# Mutations at the interface of a minibinder and a bacterial DUF3791 protein

The starting design is a 94-residue minibinder that rests its second and third helices, and the loop between them, against a bacterial DUF3791 domain-containing protein.

Target sequence: MINRYIYKGQDITLDIIMKIEHVVRLIADQTQKPFDDCLYEFYQSKVYEALQKTGSLMWCESAEFIVDEFFREKRNENYNDNSK

Starting binder: SLEKIEKVADKLVEEKLKGVHVPNEEDVEKKIRKLLKEVIEYLVKEGLIDLEEILGEPPESLEYVVDFMKFVSKLVKIIEKKLKKKKKKKKKKN

Structure prediction before any mutation:
């Protein structure tokens, strides 16, 4: 069966999932928000989109790096948000 | 339900930890990741979970993803606790 999450012949599906868990746990710890809320927010981010695409190589980065990228995205949204 | 899957996973962790010796902290982290992978791969092979439901653009049900990720996080802590208990027994009970 063909798996969408193959990189150089290796199935990295679980590696991505374990990374997501670690990243969201760090976000929850740093923001003091419930894990559930942080997971919902993360799954709607462009960082998640990149993380689950094998070619981005984001899944190779440390959880801390990915957390920093997530917070950068949130800051850019707030800076560029002109909606009232 | 995830509760039944958790019980299967706990039993599998106990079986795979039989005779395991962890002499240092770096080995603990590697053992946690290896064991977590083995447990989840077993659950996938048995048809109890489908990892494609956890990833995607977007996943079909974020409620299921939340439940699953809480299960993964719980598994990590269970494995860590069991491995560190074996180390701490030798050093903490002076």
């Amino acid at each position: 069966m063909i798996n969408r999450y193959i990189y150089k012949g290796q199935d990295i599906t679980l590696d991505i999932i374990m990374k997501i868990e670690h990243v969201v746990r760090l976000i929850a710890d740093q923001t003091q928000k419930p894990f559930d809320d942080c997971l919902y927010e993360f799954y709607q981010s462009k960082v998640y989109e990149a993380l689950q695409k094998t070619g981005s190589l984001m899944w190779c980065e440390s959880a801390e790096f990915i957390v920093d990228e997530f917070f950068r995205e949130k800051r850019n949204e707030n800076y560029n948000d002109n909606s009232k | 339900s995830l509760e039944k899957i958790e019980k299967v996973a706990d039993k599998l962790v106990e079986e795979k930890l039989k005779g395991v010796h962890v002499p240092n902290e770096e080995d603990v982290e590697k053992k946690i990741r290896k064991l977590l992978k083995e447990v989840i791969e077993y659950l996938v092979k048995e048809g109890l979970i489908d990892l494609e439901e956890i990833l995607g653009e977007p996943p079909e049900s974020l409620e299921y993803v939340v439940d699953f990720m809480k299960f993964v996080s719980k598994l990590v802590k269970i494995i860590e606790k069991k491995l560190k208990k074996k180390k701490k027994k030798k050093k903490k009970k002076n």

Binder helix 2 covers target L14 and M18, and its K37 forms a salt bridge with target D15. The loop sets L51, I54 and L55 against target I17. On helix 3, L62 and V65 meet target Y43, M69 lies among target I17, I20, E21, F35 and L39, and S73 hydrogen-bonds to target E21.

All structures and effects on binding are computed, not measured. Each round mutates the best design so far, and all mutations are in the binder.

## Helix 3 at target E21

Round 1 makes I32V+S73N. I32 has no stable target contact, while S73 bonds to target E21. Scoring the pair suggests better binding, and both are carried forward. N73 keeps the hydrogen bond and also reaches target F35, whereas V32 stays off the interface. The longer polar side chain is the likelier cause, though neither mutation is tested alone.

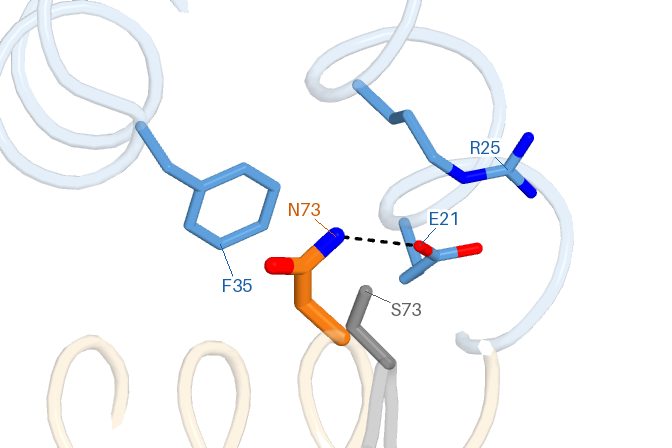
S73N near target E21, R25 and F35, with the old side chain gray, the new one orange and target residues blue. Each close-up shows one of several predicted models, with close polar atoms joined by dashes; only those that persist from model to model count as bonds in the text.

## The loop and its flanking helices

Round 2 makes K37Y+E52D+L55S+E63V. K37 pairs with target D15, E52 meets target N3 and R4, L55 contacts target Y5, I16 and I17, and E63 grazes target Y40. For binding, the set is predicted to be strongly detrimental. D52 gains a salt bridge to target R4, but Y37 forms none and S55 leaves both isoleucines, probably uncovering nonpolar surface.

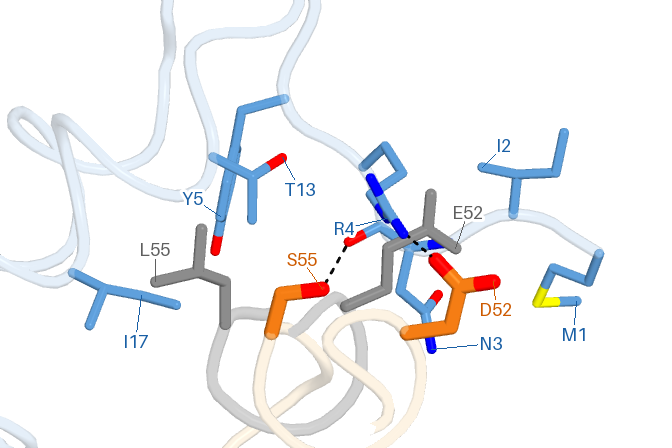
L55S and E52D near target N3, R4, Y5 and I17.

Round 3 tries E52W+I54N+V72H+V76G. E52 lies by target R4, I54 by target I17 and Y43, and both valines by target E21. With these in place, the binder is expected to fall far behind the best design so far. W52 moves to target T13 and H72 adds target M18, but N54 and G76 disengage, a plausible cost of removing hydrophobic side chains.

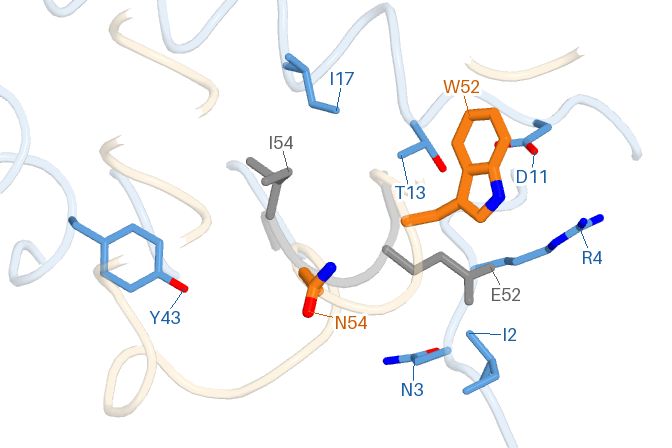
E52W and I54N near target R4, T13, I17 and Y43.

Round 4 introduces L36F+K37A+E57H+P59W. L36 touches target M18, K37 target D15, E57 target Q52 and K53, and P59 target Y43. Scoring suggests poorer binding. F36 keeps its contact, but the other new residues make little or none. Binder I54 also loses its hold, so replacing the rigid proline may shift the loop.

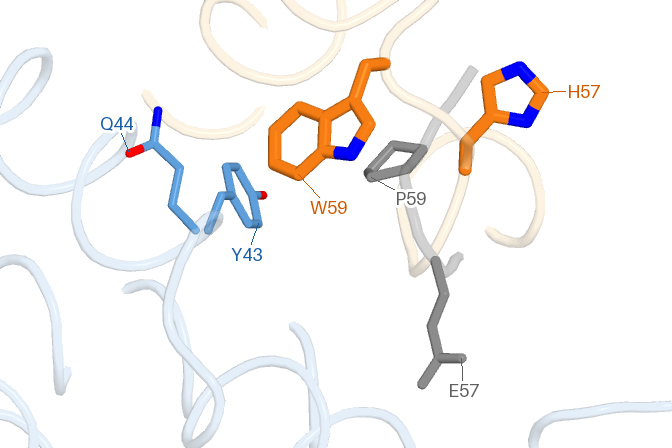
E57H and P59W near target Y43 and Q44, with the old binder overlaid on the new pose.

Round 5 applies R33Y+E41R+E52M+E57F, where the old residues touch target M18, L14, R4 and Q52, respectively. The modelled effect on binding is detrimental. Y33 gains a hydrogen bond to target R25, M52 meets target Y5, and F57 lies against target Y48 and E49. These gains may not repay the loop's lost polar bonds.

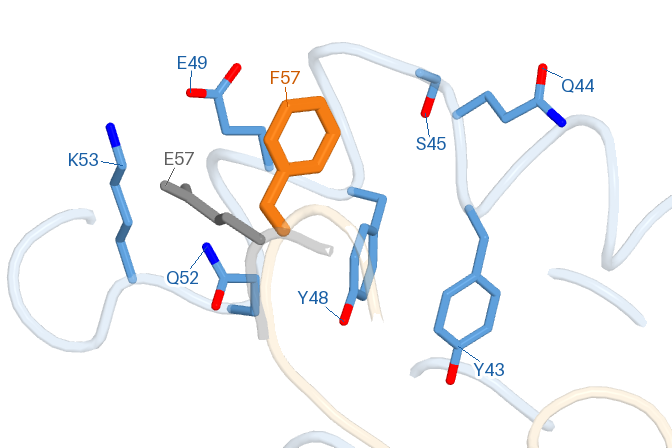
E57F near target Y48, E49, Q52 and K53.

## Around target L39, Y40 and Y43

Round 6 makes P23T+I54V+L62F+V66L. P23 is off the interface, I54 touches target I17, L62 target Y40 and Y43, and V66 target L39 and Y40. With these in place, the binder is predicted to outperform the best design so far, and all four are carried forward. F62 adds target L39, L66 shifts to target D36, V54 preserves its contacts and T23 makes none. The aromatic ring may fill this patch better, although its contribution is not isolated.

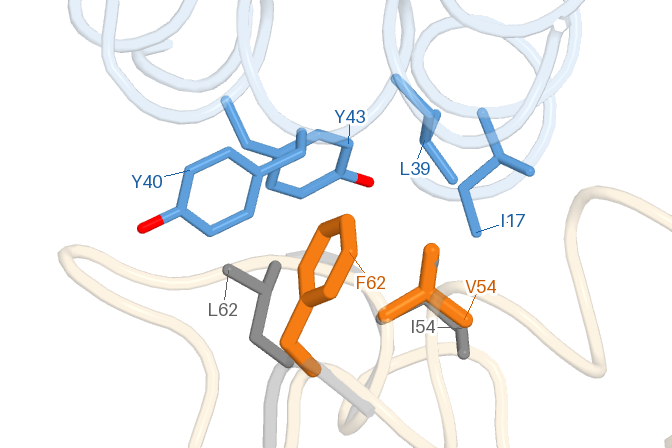
L62F and I54V near target I17, L39, Y40 and Y43.

Round 7 tests I40M+E52L+P59R+L66F, at residues touching target L14, N3, Y43 and D36, respectively. Scoring points to poorer binding. L52 and F66 broaden their contacts, but R59 leaves target Y43, and the loop's backbone bonds to target Y43 and Y48 disappear. Proline again seems to help position the loop.

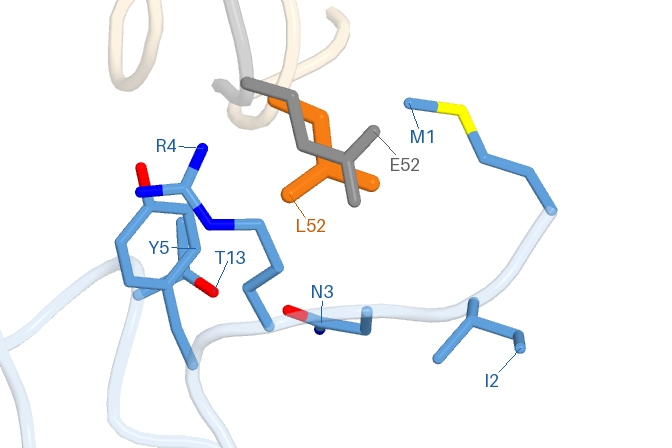
E52L near target M1, N3 and Y5.

Round 8 makes K37M+F62S. K37 pairs with target D15, and F62 spans target L39, Y40 and Y43. For binding, the pair is computed to be highly detrimental. M37 retains the nonpolar contacts without the salt bridge, and S62 loses the patch entirely. Either loss could be responsible.

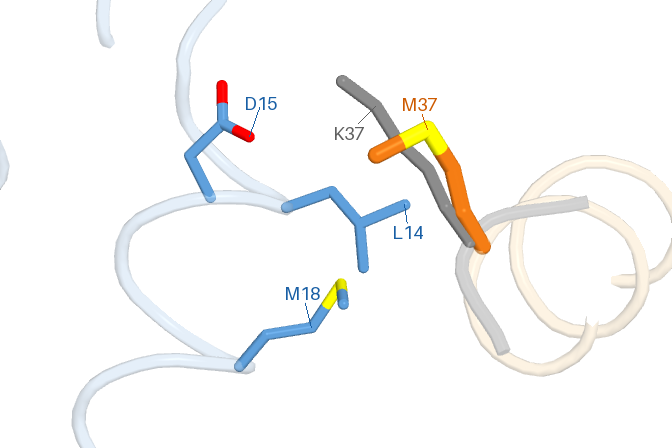
K37M near target L14, D15 and M18.

## Helix 3 and its neighbours across the target face

Round 9 introduces G56L+E57D+M69L+V72L. G56 bonds to target Y48, E57 to target Q52 and K53, M69 reaches target I17 and I20, and V72 touches target E21. So mutated, the binder is predicted to trail the best design so far by a wide margin. L56 keeps its backbone bond and D57 and L72 change partners, while L69 loses both isoleucines. Branched leucine probably lacks methionine's reach.

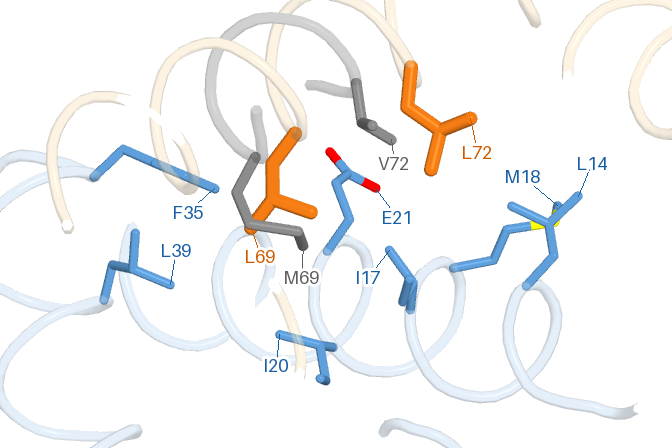
M69L and V72L near target I17, M18, I20 and E21.

Round 10 tries E41A+V76I, at residues touching target L14 and E21, respectively. Scoring suggests much poorer binding. A41 only brushes target L14, I76 keeps its contact, and binder E57 loses its salt bridge. These small changes do not explain so large a drop.

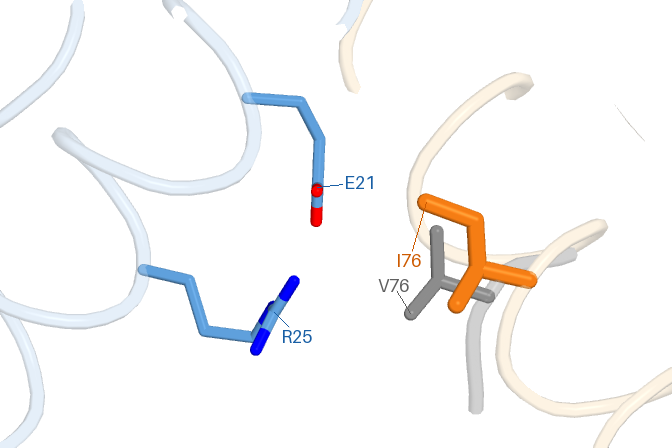
V76I near target E21 and R25.

Round 11 applies E52D+V54S+F62W+K70H, where the old residues touch target N3, I17, L39 and D36, respectively. The predicted effect is strongly detrimental. D52 pairs with target R4 and H70 hydrogen-bonds to target D36, but S54 nearly detaches and W62 loses target L39. Serine may be too polar for its site, and tryptophan too bulky.

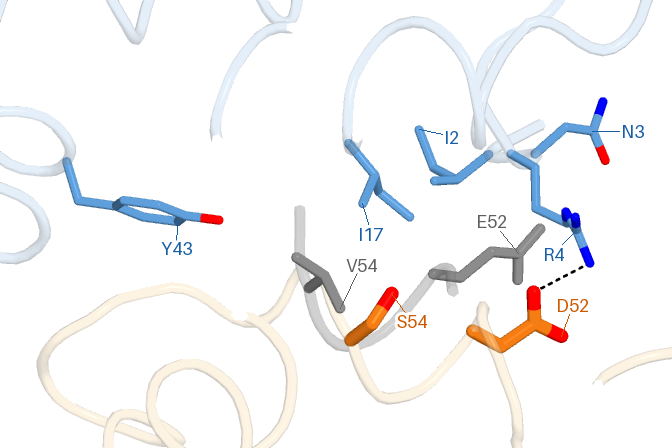
E52D and V54S near target N3, R4, I17 and Y43.

Round 12 makes F62I+N73L. F62 covers target L39, Y40 and Y43, and N73 bonds to target E21. With both in place, the binder is expected to greatly underperform the best design so far. I62 misses target L39, while L73 meets target R25 and F35 but cannot supply the hydrogen bond. Both losses plausibly matter.

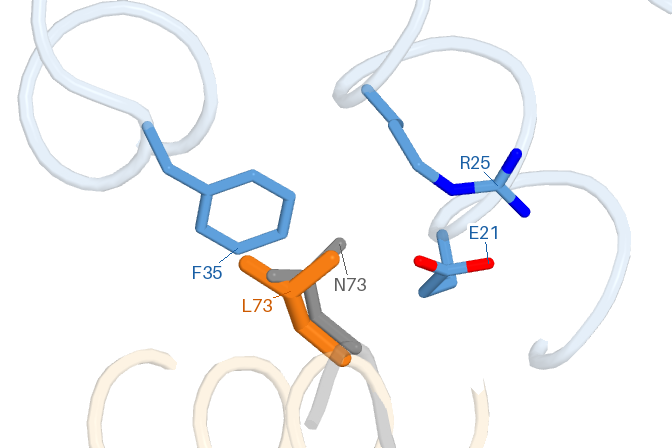
N73L near target E21, R25 and F35.

## Helix 2 and the polar contacts

Round 13 tests K37W+G56Y+V65F+V72Y, at residues engaging target D15, Y48, Y43 and E21, respectively. Scoring indicates far poorer binding. F65 and Y72 extend their contacts, yet W37 forms no salt bridge and the loop loses its backbone bonds to target Y43 and Y48. The added rings may crowd the interface.

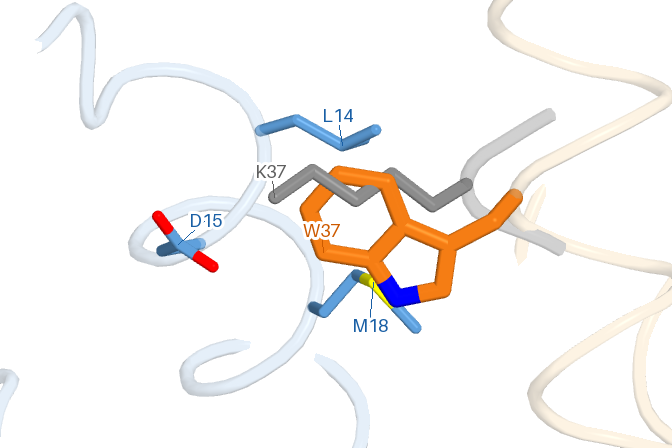
K37W near target L14, D15 and M18.

Round 14 introduces E41L+E57Y+L66M+N73L, where the old residues touch target L14, Q52, D36 and E21, respectively. For binding, this is modelled as highly detrimental. Y57 moves to target Q44, Y48 and E49, and M66 adds target L39. L73 again lacks the hydrogen bond and binder K70 and V72 lose contacts, suggesting that helix 3 sits less well.

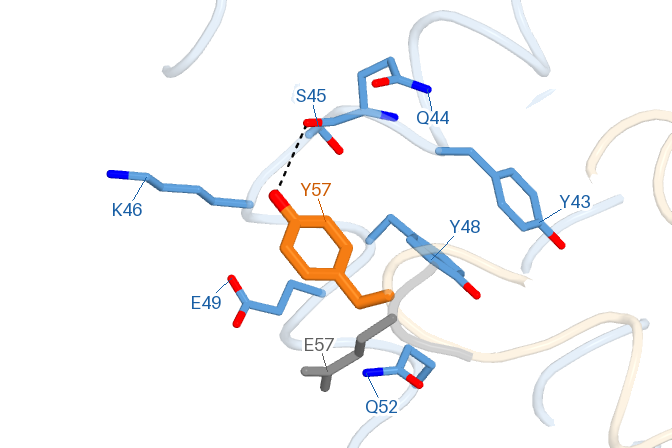
E57Y near target Q44, Y48, E49 and Q52.

Round 15 tries L36K+K37R+E52T+N73H, at residues contacting target M18, D15, N3 and E21, respectively. Carrying these, the binder is predicted to fall well short of the best design so far. R37 and H73 preserve their polar bonds, but T52 does not. K36 pairs with target E21 while approaching target R25, where repulsion may contribute.

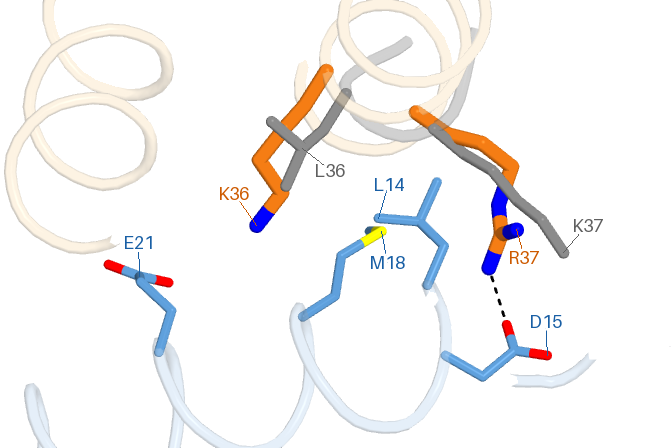
K37R and L36K near target L14, D15, M18 and E21.

Round 16 makes E41D+E52G. E41 rests against target L14, and E52 bonds to the backbone of target N3. Scoring suggests poorer binding. Both replacements only skim their former partners, probably because they are too short.

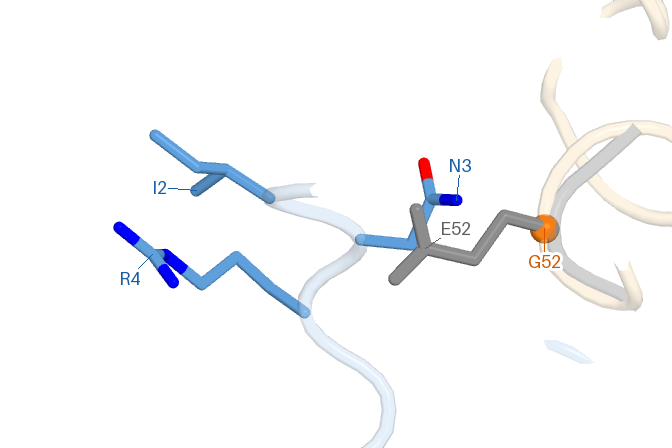
E52G near target I2, N3 and R4.

## Around target F35 and D36

Round 17 applies R33F+E57D+K70V+V72M. R33 touches target M18, E57 and K70 form salt bridges with target K53 and D36, and V72 meets target E21. For binding, the set is predicted to be roughly neutral, and it is not kept. Both bridges vanish, F33 stays on target M18, and M72 adds target I17 and M18. The bridges may be dispensable, or the new packing may offset their loss.

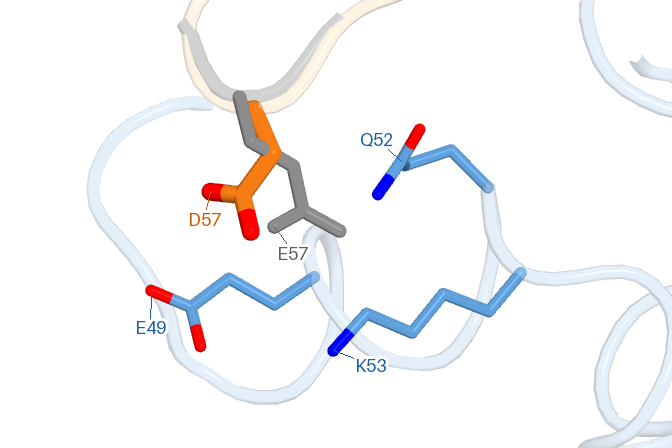
E57D near target E49, Q52 and K53.

Round 18 tests E52D+F68L+M69V+K70R. E52 bonds to target N3, F68 grazes target I17, M69 reaches target I17, I20 and L39, and K70 pairs with target D36. With these in place, the binder is expected to lag far behind the best design so far. R70 keeps the salt bridge, but D52 and L68 make little or no contact, and V69 touches only target E21 and F35. Reach at position 69 again appears important.

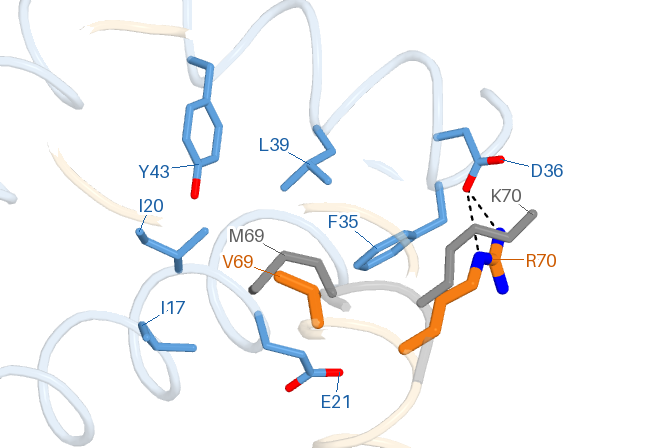
M69V and K70R near target I17, I20, F35, D36 and L39.

## The resulting interface

The best design overall comes from round 6 and carries P23T+I32V+I54V+L62F+V66L+S73N. It is predicted to bind far better than the start, and its interface is modelled with confidence.

Final binder: SLEKIEKVADKLVEEKLKGVHVTNEEDVEKKVRKLLKEVIEYLVKEGLIDLEEVLGEPPESFEYVLDFMKFVNKLVKIIEKKLKKKKKKKKKKN

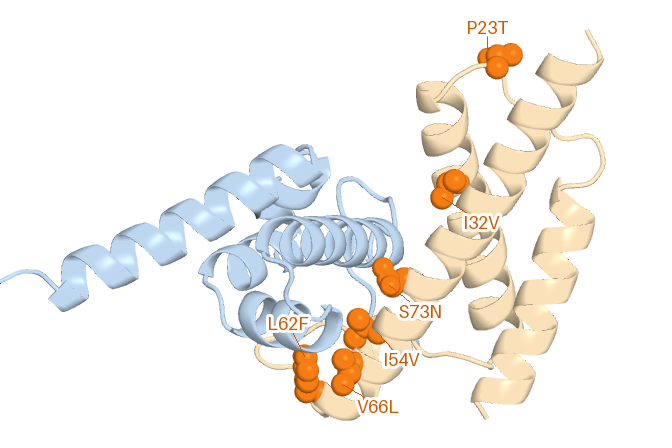
The final complex, with the target pale blue, the binder pale orange and side chains that differ from the start as orange spheres.

Because mutations always come in groups, preferences at single positions are inferences. The predictions favor a well-fitted hydrophobic centre: binder F62 across target L39, Y40 and Y43, a long, flexible M69 reaching target I17 and I20, and aliphatic residues at binder positions 54 and 55 over target I17.

Around that centre, they favor binder N73 bonding to target E21 while touching target F35, a positive side chain at binder position 37 beside target D15, and nonpolar cover from helix 2 for target L14 and M18. Binder G56 and P59 appear to suit a loop whose backbone bonds to target Y43 and Y48, and glutamate remains the best-supported choice at binder positions 41 and 52. The salt bridges of binder E57 and K70 look more negotiable.

The predictions disfavor small polar residues at binder positions 54, 55 and 62, shorter branched residues at 69, leucine at 73, and several added aromatic rings at once.